Changing a nanobody against a bacterial DUF2442 protein

The target is a DUF2442 domain-containing protein from bacteria, shown here as what may be just one of its domains: MSMLKIVDVKHLENYELQLVFNDETIVIVDLKNELDGPIFAPLRELNYFQSVSLDADTGTISWSNGADFAPEFLKELGKDSKVYQEAPAL

The starting nanobody, numbered sequentially along its chain, is: QVQLVESGGGLVQAGGSLKVSCAASGRLFRVMNMAWFRQAPGKEREFVSGISSDGTTIYADSVKGRFTISRDNTKNTVSLQMDSLKPEDTAVYYCAAEKGTLRPDLTPDDFDYWGQGTQVTVSS

Predicted starting complex, target first:
């Protein structure tokens, strides 16, 4: 695996997403504090936040207004949210 | 939270060189994409160059071949080496960071954190 990609996304509660990466890491991120600025502010509406989709071509999550997050950013952010889980042992 | 501080601006003659630097604070710098924008008087802020967390670079056509962006994740810095400077390069140069993916069509609205800018003046 040469590039980090998100292979699955699931909305949990509020602004929490469960993400599965191509290295088998599972991360639960809380994006509540990341929704500032013009491109992200619309995501504060929970119905819109729930519309997150996985773009298989880019390997990340995105919303219809063009908002996205880099996979590396989301993985690192998940370590801060205290719900981080490491990839399964081999 | 990322705080960005630019430095290294100044006055230089046309054809000269100048290096501007951006010092970043925060643990997430290493995983963020960084960019330089510039704003000339009476103009909109325009994209100059970007560098991804893994070191992939993008340049605006107007600076391609003359400017070189680099980053040092150990020192938390991003630098822009500007060679063959022209009077039309005169602007305030801003360092910016984004949480999203790096693309050639980025606008200022795509970036979440900004420095205060450093003035670059190229005399004819």

All the structures and binding effects that follow come from computation, and none has been measured.

The first design changes Thr101 to Arg in the nanobody's CDR3, and predicted affinity is lower. The threonine sits against target Asp68 and hydrogen-bonds to it through both its backbone and its side chain. An arginine might seem a natural partner for an aspartate, but the model cannot place it with confidence. A short hydroxyl group probably suits this close approach better than a long, flexible cation. The starting sequence remains the baseline.

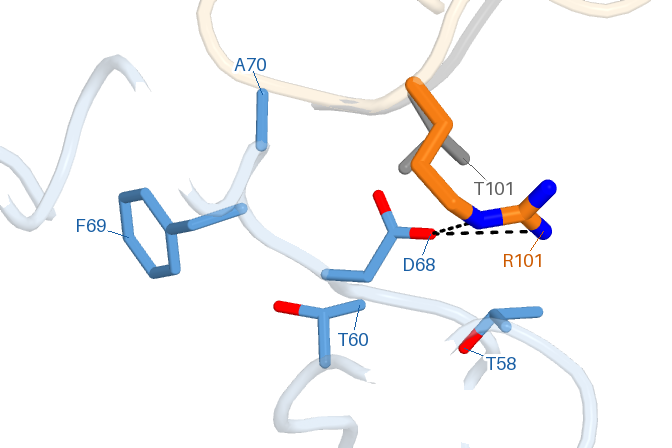
Thr101 to Arg near target Thr58, Thr60 and Asp68, with the old side chain in gray, the new one in orange and target residues in blue. Each close-up shows one of several predicted models, with close polar atoms joined by dashes; only those that persist from model to model count as bonds in the text.

With Glu98 to His, also in CDR3, the modelled interface improves. The glutamate has no steady contact with the target, and the histidine only grazes target Asp68. Meanwhile, Arg30 in CDR1 loses its salt bridge to target Glu76, so the contacts alone do not account for the gain. One possibility is that it helps to remove a negative charge near an acidic surface. His98 joins the baseline.

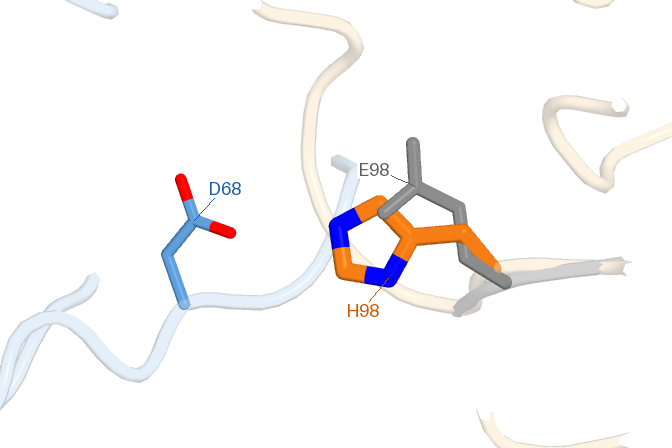
Glu98 to His, shown with target Asp68.

Changing Gly100 to Asn in CDR3 makes predicted affinity much lower. The glycine lies lightly against the target loop formed by Asp68, Phe69 and Ala70, whereas the asparagine finds no well-defined position. Glycine fits where there is no room for a side chain and allows backbone angles that other residues resist, and either property could matter here. The baseline keeps Gly100.

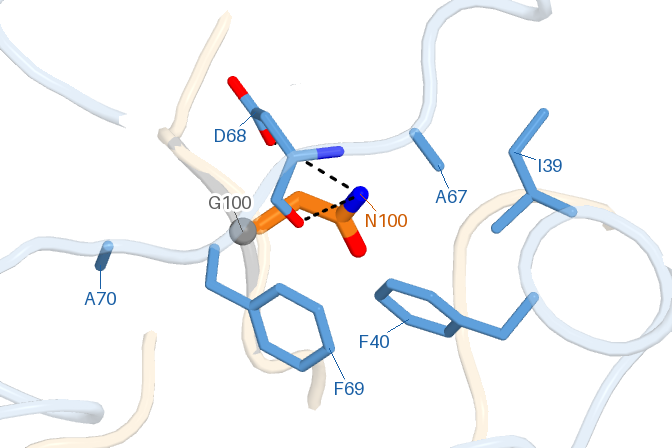
Gly100 to Asn among target Ile39, Phe40 and Ala67 to Ala70.

Further along CDR3, Asp110 to Val leaves the modelled interface about as good as before. The aspartate only brushes target Ile39, and the valine packs against it, as one would hope for two aliphatic side chains. However, the nanobody's neighbouring Asp109 stops packing against target Pro38. The gain and the loss may simply cancel, and the change is not carried forward.

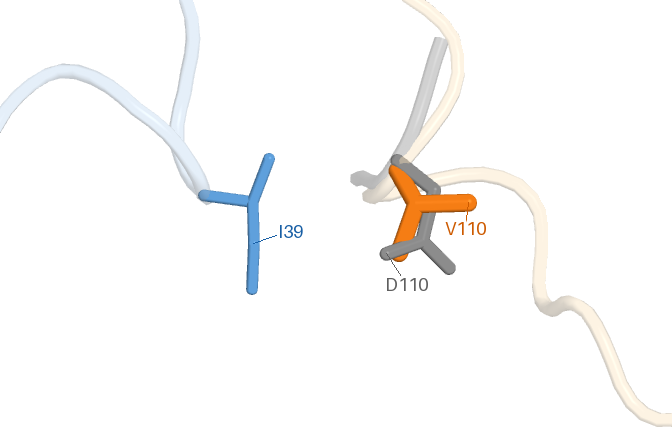
Asp110 to Val beside target Ile39.

In CDR1, Asn33 to Thr gives a higher predicted affinity. The asparagine makes marginal contact with target Ala70, and the threonine has no consistent contact at all, so any benefit is likely to be indirect. The salt bridge from the nanobody's Arg30 to target Glu76 does return, which suggests that the smaller, beta-branched residue lets CDR1 settle a little differently. The baseline now carries Thr33 along with His98.

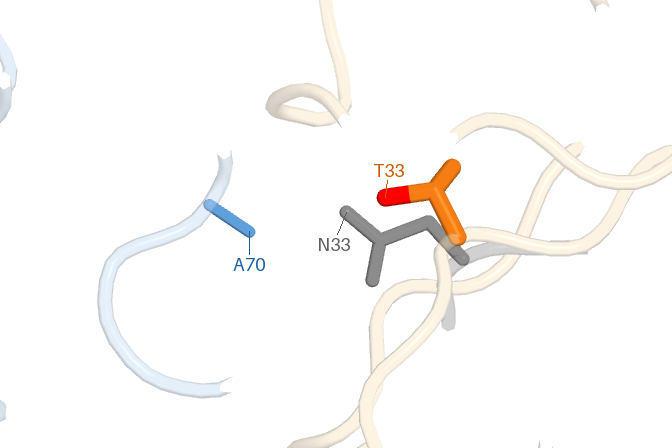
Asn33 to Thr, shown with target Ala70.

The next design changes Thr101 to Lys in CDR3, and the modelled interface deteriorates. The lysine keeps the backbone hydrogen bond to target Asp68, but gives up the threonine's side-chain hydrogen bond and its packing against that residue. It reaches instead to the backbone of target Thr58 and lies against target Thr60, Ala70 and Pro71. Touching more of the surface evidently does not compensate. Together with the arginine result, this suggests that the compact fit to Asp68 is worth more than a positive charge, and Thr101 stays.

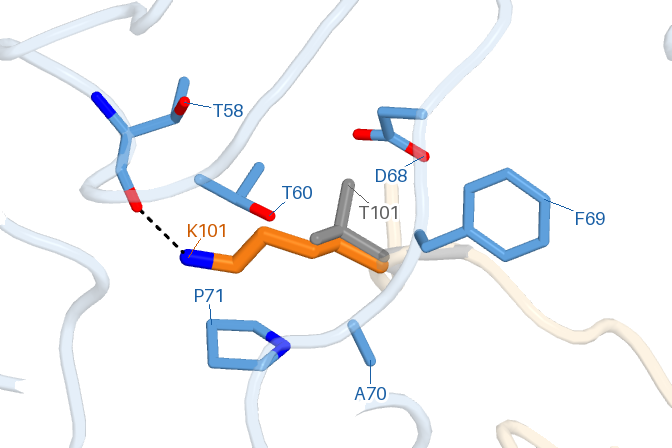
Thr101 to Lys among target Thr58, Thr60 and Asp68 to Pro71.

When Phe111 is changed to Val in CDR3, predicted affinity is much higher. The phenylalanine makes no steady contact with the target, and the valine comes only just within reach of target Gly37 and Pro38. Such faint contacts hardly explain so large an effect. Removing the bulky ring may allow this end of CDR3 to sit more comfortably against the target, though that is an inference. Val111 is added to the baseline.

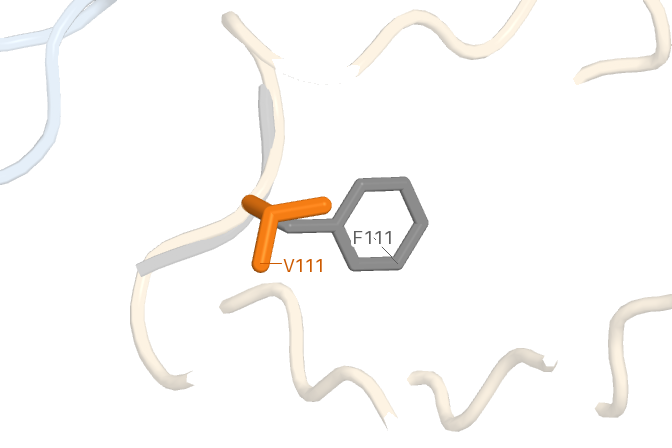
Phe111 to Val, with no target residue close enough to be drawn.

Arg27 to Lys in CDR1 makes little difference to predicted affinity. The arginine packs against Glu76 on a target helix and forms salt bridges with both Glu76 and Asp80. The lysine retains only the bridge to Asp80. A positive charge facing this acidic patch may be enough, without the wider reach of the guanidinium group, although no uncharged residue is tried here to test that. The baseline retains Arg27.

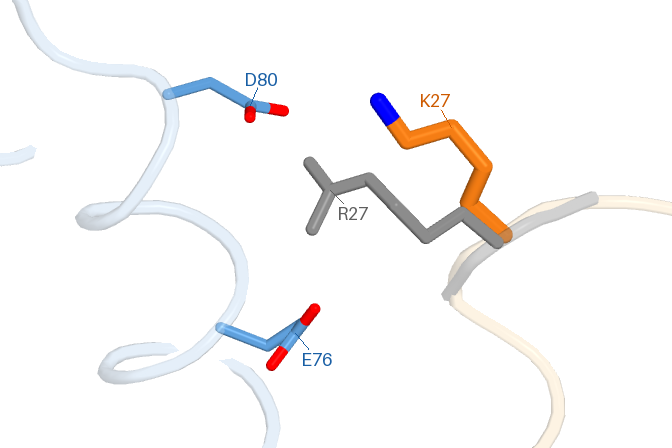
Arg27 to Lys opposite target Glu76 and Asp80.

With Gly100 to Phe in CDR3, the modelled interface deteriorates sharply. In the baseline, the glycine skims target Phe40, Asp68, Phe69 and Ala70. The new ring packs against Phe40 and Asp68, and the nanobody's Arg103 gains a salt bridge to Asp68, both of which look attractive in isolation. But the backbone hydrogen bond between the nanobody's Asp109 and target Ile39 is lost, as though the loop has shifted to make room. Since a modest polar residue and a large aromatic one both cost so much, the likely problem is having a side chain here at all. The glycine is kept.

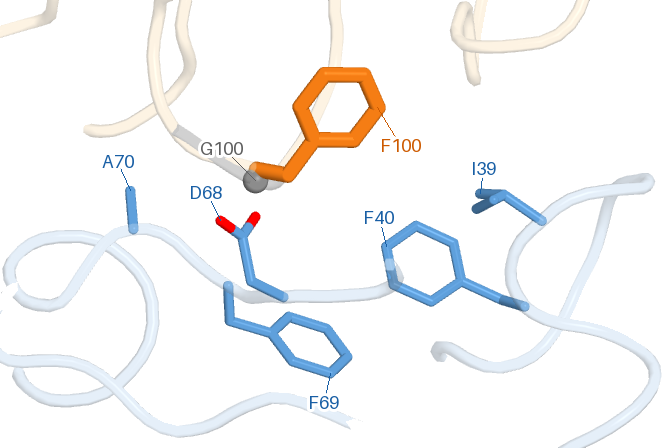
Gly100 to Phe among target Ile39, Phe40 and Asp68 to Ala70.

Predicted affinity is far lower when Asp112 is changed to Leu in CDR3. The aspartate packs against target Phe40, and leucine might be expected to do that better, yet it lies against target Asp36 instead. The effects spread: the nanobody's Lys99 no longer packs against target Glu34, and its Asp109 loses the backbone hydrogen bond to target Ile39. In CDR2, Asp54 also ends up close to target Glu72, an unfavourable meeting of like charges. Asp112 seems to help hold the wider binding arrangement in place, and it remains in the baseline.

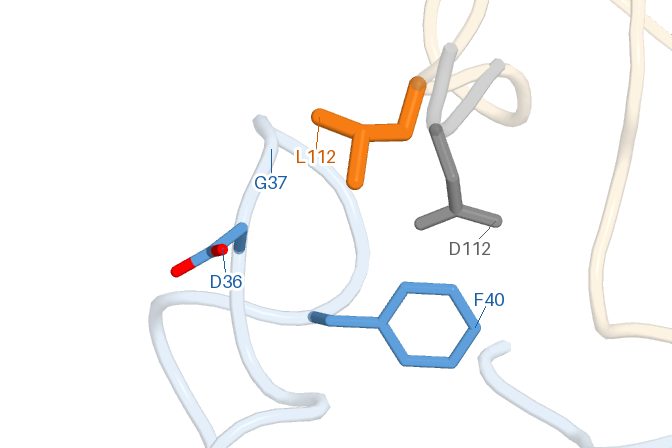
Asp112 to Leu near target Asp36, Gly37 and Phe40.

In CDR2, Ser53 to Lys lowers predicted affinity. The serine makes only glancing contact with target Glu72. The lysine packs against that glutamate but forms no salt bridge with it, so the opposite charges are never properly paired. The design may be paying to confine a long, charged side chain while getting little in return. The change is dropped.

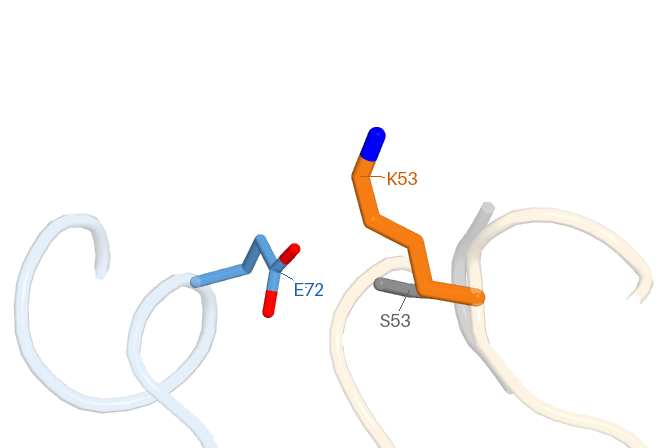
Ser53 to Lys beside target Glu72.

Changing Lys99 to Arg in CDR3 causes the modelled interface to deteriorate markedly. The lysine is deeply engaged: it packs against target Glu34, Phe40, Phe69 and Phe73, forms a salt bridge with Glu34 and hydrogen-bonds to that residue's backbone. Its own backbone pairs with that of target Ala70. Arginine keeps all of this and adds a salt bridge and a hydrogen bond to target Asp36, the latter to its backbone. The visible cost lies elsewhere, in the loss of the backbone bond from the nanobody's Asp109 to target Ile39. That bond also disappears with Phe100 and Leu112, which suggests that it reports on how well CDR3 is seated. The larger guanidinium group may disturb that seating, and Lys99 is retained.

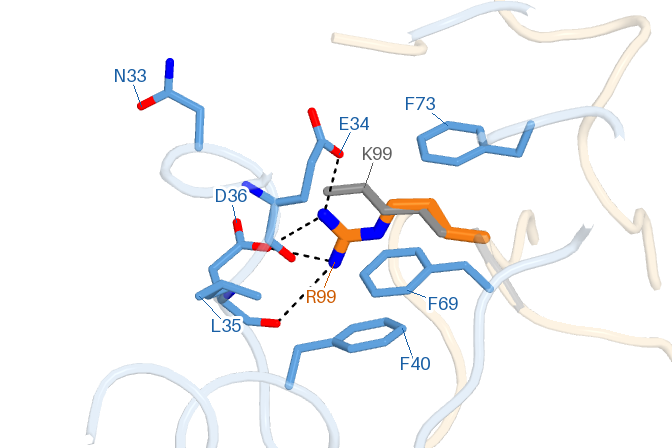
Lys99 to Arg among target Asn33 to Asp36, Phe40, Phe69 and Phe73.

Ser53 to Leu, back in CDR2, also gives a lower predicted affinity. Like the lysine, the leucine turns the serine's light touch on target Glu72 into real packing, this time putting a hydrophobic group against an acidic residue. A charged and a nonpolar replacement both do worse, so added bulk beside Glu72 is the simplest shared explanation. The baseline keeps its serine.

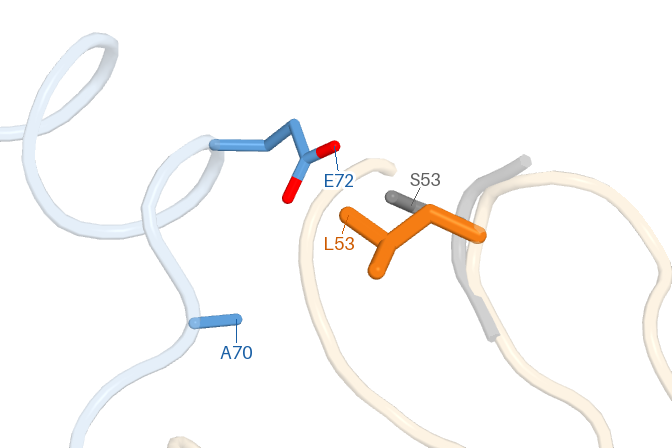
Ser53 to Leu near target Ala70 and Glu72.

With Val31 to Thr in CDR1, predicted affinity is essentially unchanged. Both residues pack against Glu72, Phe73 and Glu76 on the target helix. Threonine has nearly the same shape as valine, with a hydroxyl in place of a methyl group, and this partly aromatic, partly acidic surface appears to accept either. Shape probably counts for more than polarity here. With nothing gained, Val31 stays.

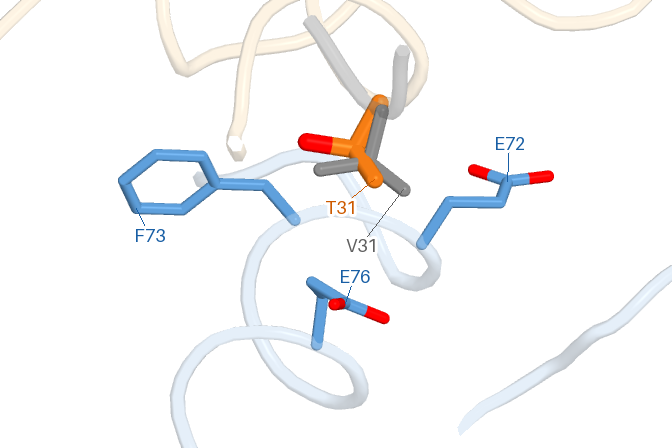
Val31 to Thr against target Glu72, Phe73 and Glu76.

The modelled interface neither improves nor deteriorates appreciably with Asp110 to Asn in CDR3. The asparagine grazes target Ile39 just as the aspartate does. Elsewhere, the nanobody's Arg103 picks up a hydrogen bond to the backbone of target Gly66, without an evident benefit. Taken with the valine result, this implies that position 110 is permissive and that its charge matters little. Asp110 remains in the baseline.

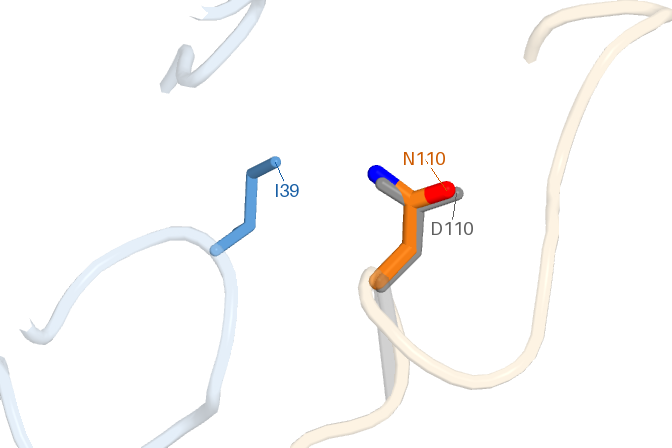
Asp110 to Asn beside target Ile39.

For Lys99 to Asn in CDR3, predicted affinity is lower. The asparagine still packs against target Phe40, Phe69 and Phe73 and preserves the backbone pairing with target Ala70. It loses every contact with target Glu34, including the salt bridge and the hydrogen bond to its backbone. A short, neutral side chain can apparently occupy the aromatic site but cannot reach the acid beyond it. The lysine is kept.

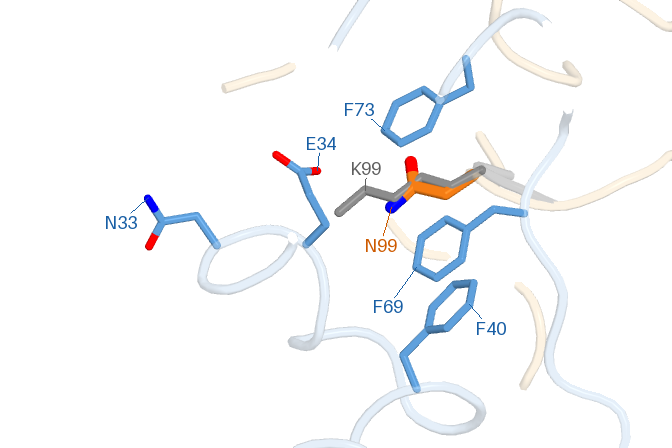
Lys99 to Asn with target Asn33, Glu34, Phe40, Phe69 and Phe73.

When Lys99 is changed to Met in CDR3, the modelled interface deteriorates. Methionine is a good mimic of the lysine's aliphatic stem, and it maintains the packing against target Glu34, Phe40, Phe69 and Phe73, as well as the backbone bond to target Ala70. What it lacks is the terminal amine, and with it the salt bridge and hydrogen bond to Glu34. Packing alone therefore seems insufficient, while the arginine result shows that charge does not guarantee a fit. Lysine appears to combine the length, slimness and charge that suit this site, and the baseline stands.

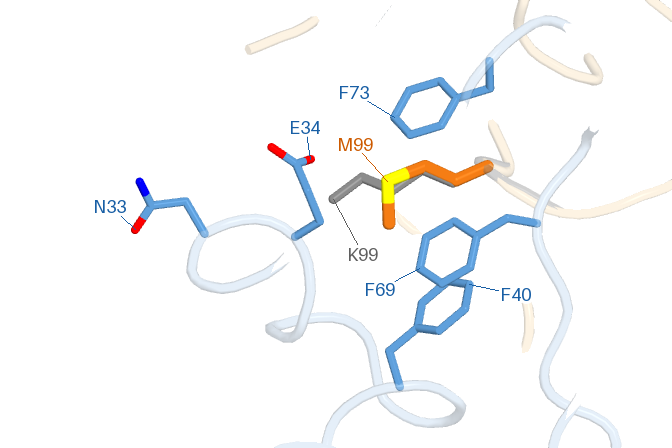
Lys99 to Met with target Asn33, Glu34, Phe40, Phe69 and Phe73.

The best design overall carries Asn33 to Thr, Glu98 to His and Phe111 to Val. Its predicted affinity is much higher than that of the starting nanobody, and its interface is modelled with confidence. Its sequence is: QVQLVESGGGLVQAGGSLKVSCAASGRLFRVMTMAWFRQAPGKEREFVSGISSDGTTIYADSVKGRFTISRDNTKNTVSLQMDSLKPEDTAVYYCAAHKGTLRPDLTPDDVDYWGQGTQVTVSS

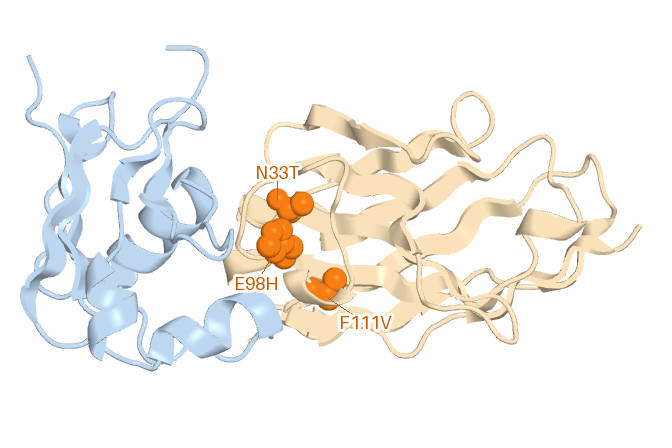
The whole final complex, with the target in pale blue, the nanobody in pale orange and the side chains that differ from the start as orange spheres.

Against this target, the predictions favour a closely seated CDR3 built around Lys99, whose stem lies against target Phe40, Phe69 and Phe73 while its amine meets target Glu34. Next to it they favour glycine at position 100 and a short hydrogen-bonding threonine at 101, facing target Asp68. Further along, the nanobody's Asp109 packs against target Pro38 and pairs its backbone with target Ile39, and its Asp112 rests on target Phe40. CDR1 covers the target helix, with Leu28, Val31 and Met32 gathered around target Phe73 and Arg27 facing target Glu76 and Asp80. Either arginine or lysine serves at position 27, and either valine or threonine at 31.

The predicted gains come from positions that have little direct contact with the target: threonine at 33, histidine in place of an acid at 98 and, most of all, a smaller hydrophobic residue at 111. Position 110 is tolerant. The predictions argue against any side chain at 100, long cations at 101, extra bulk at 53, leucine at 112 and even conservative replacement of Lys99. New contacts do not pay off in these models when they come at the expense of the backbone pairing that holds CDR3 against target Ile39.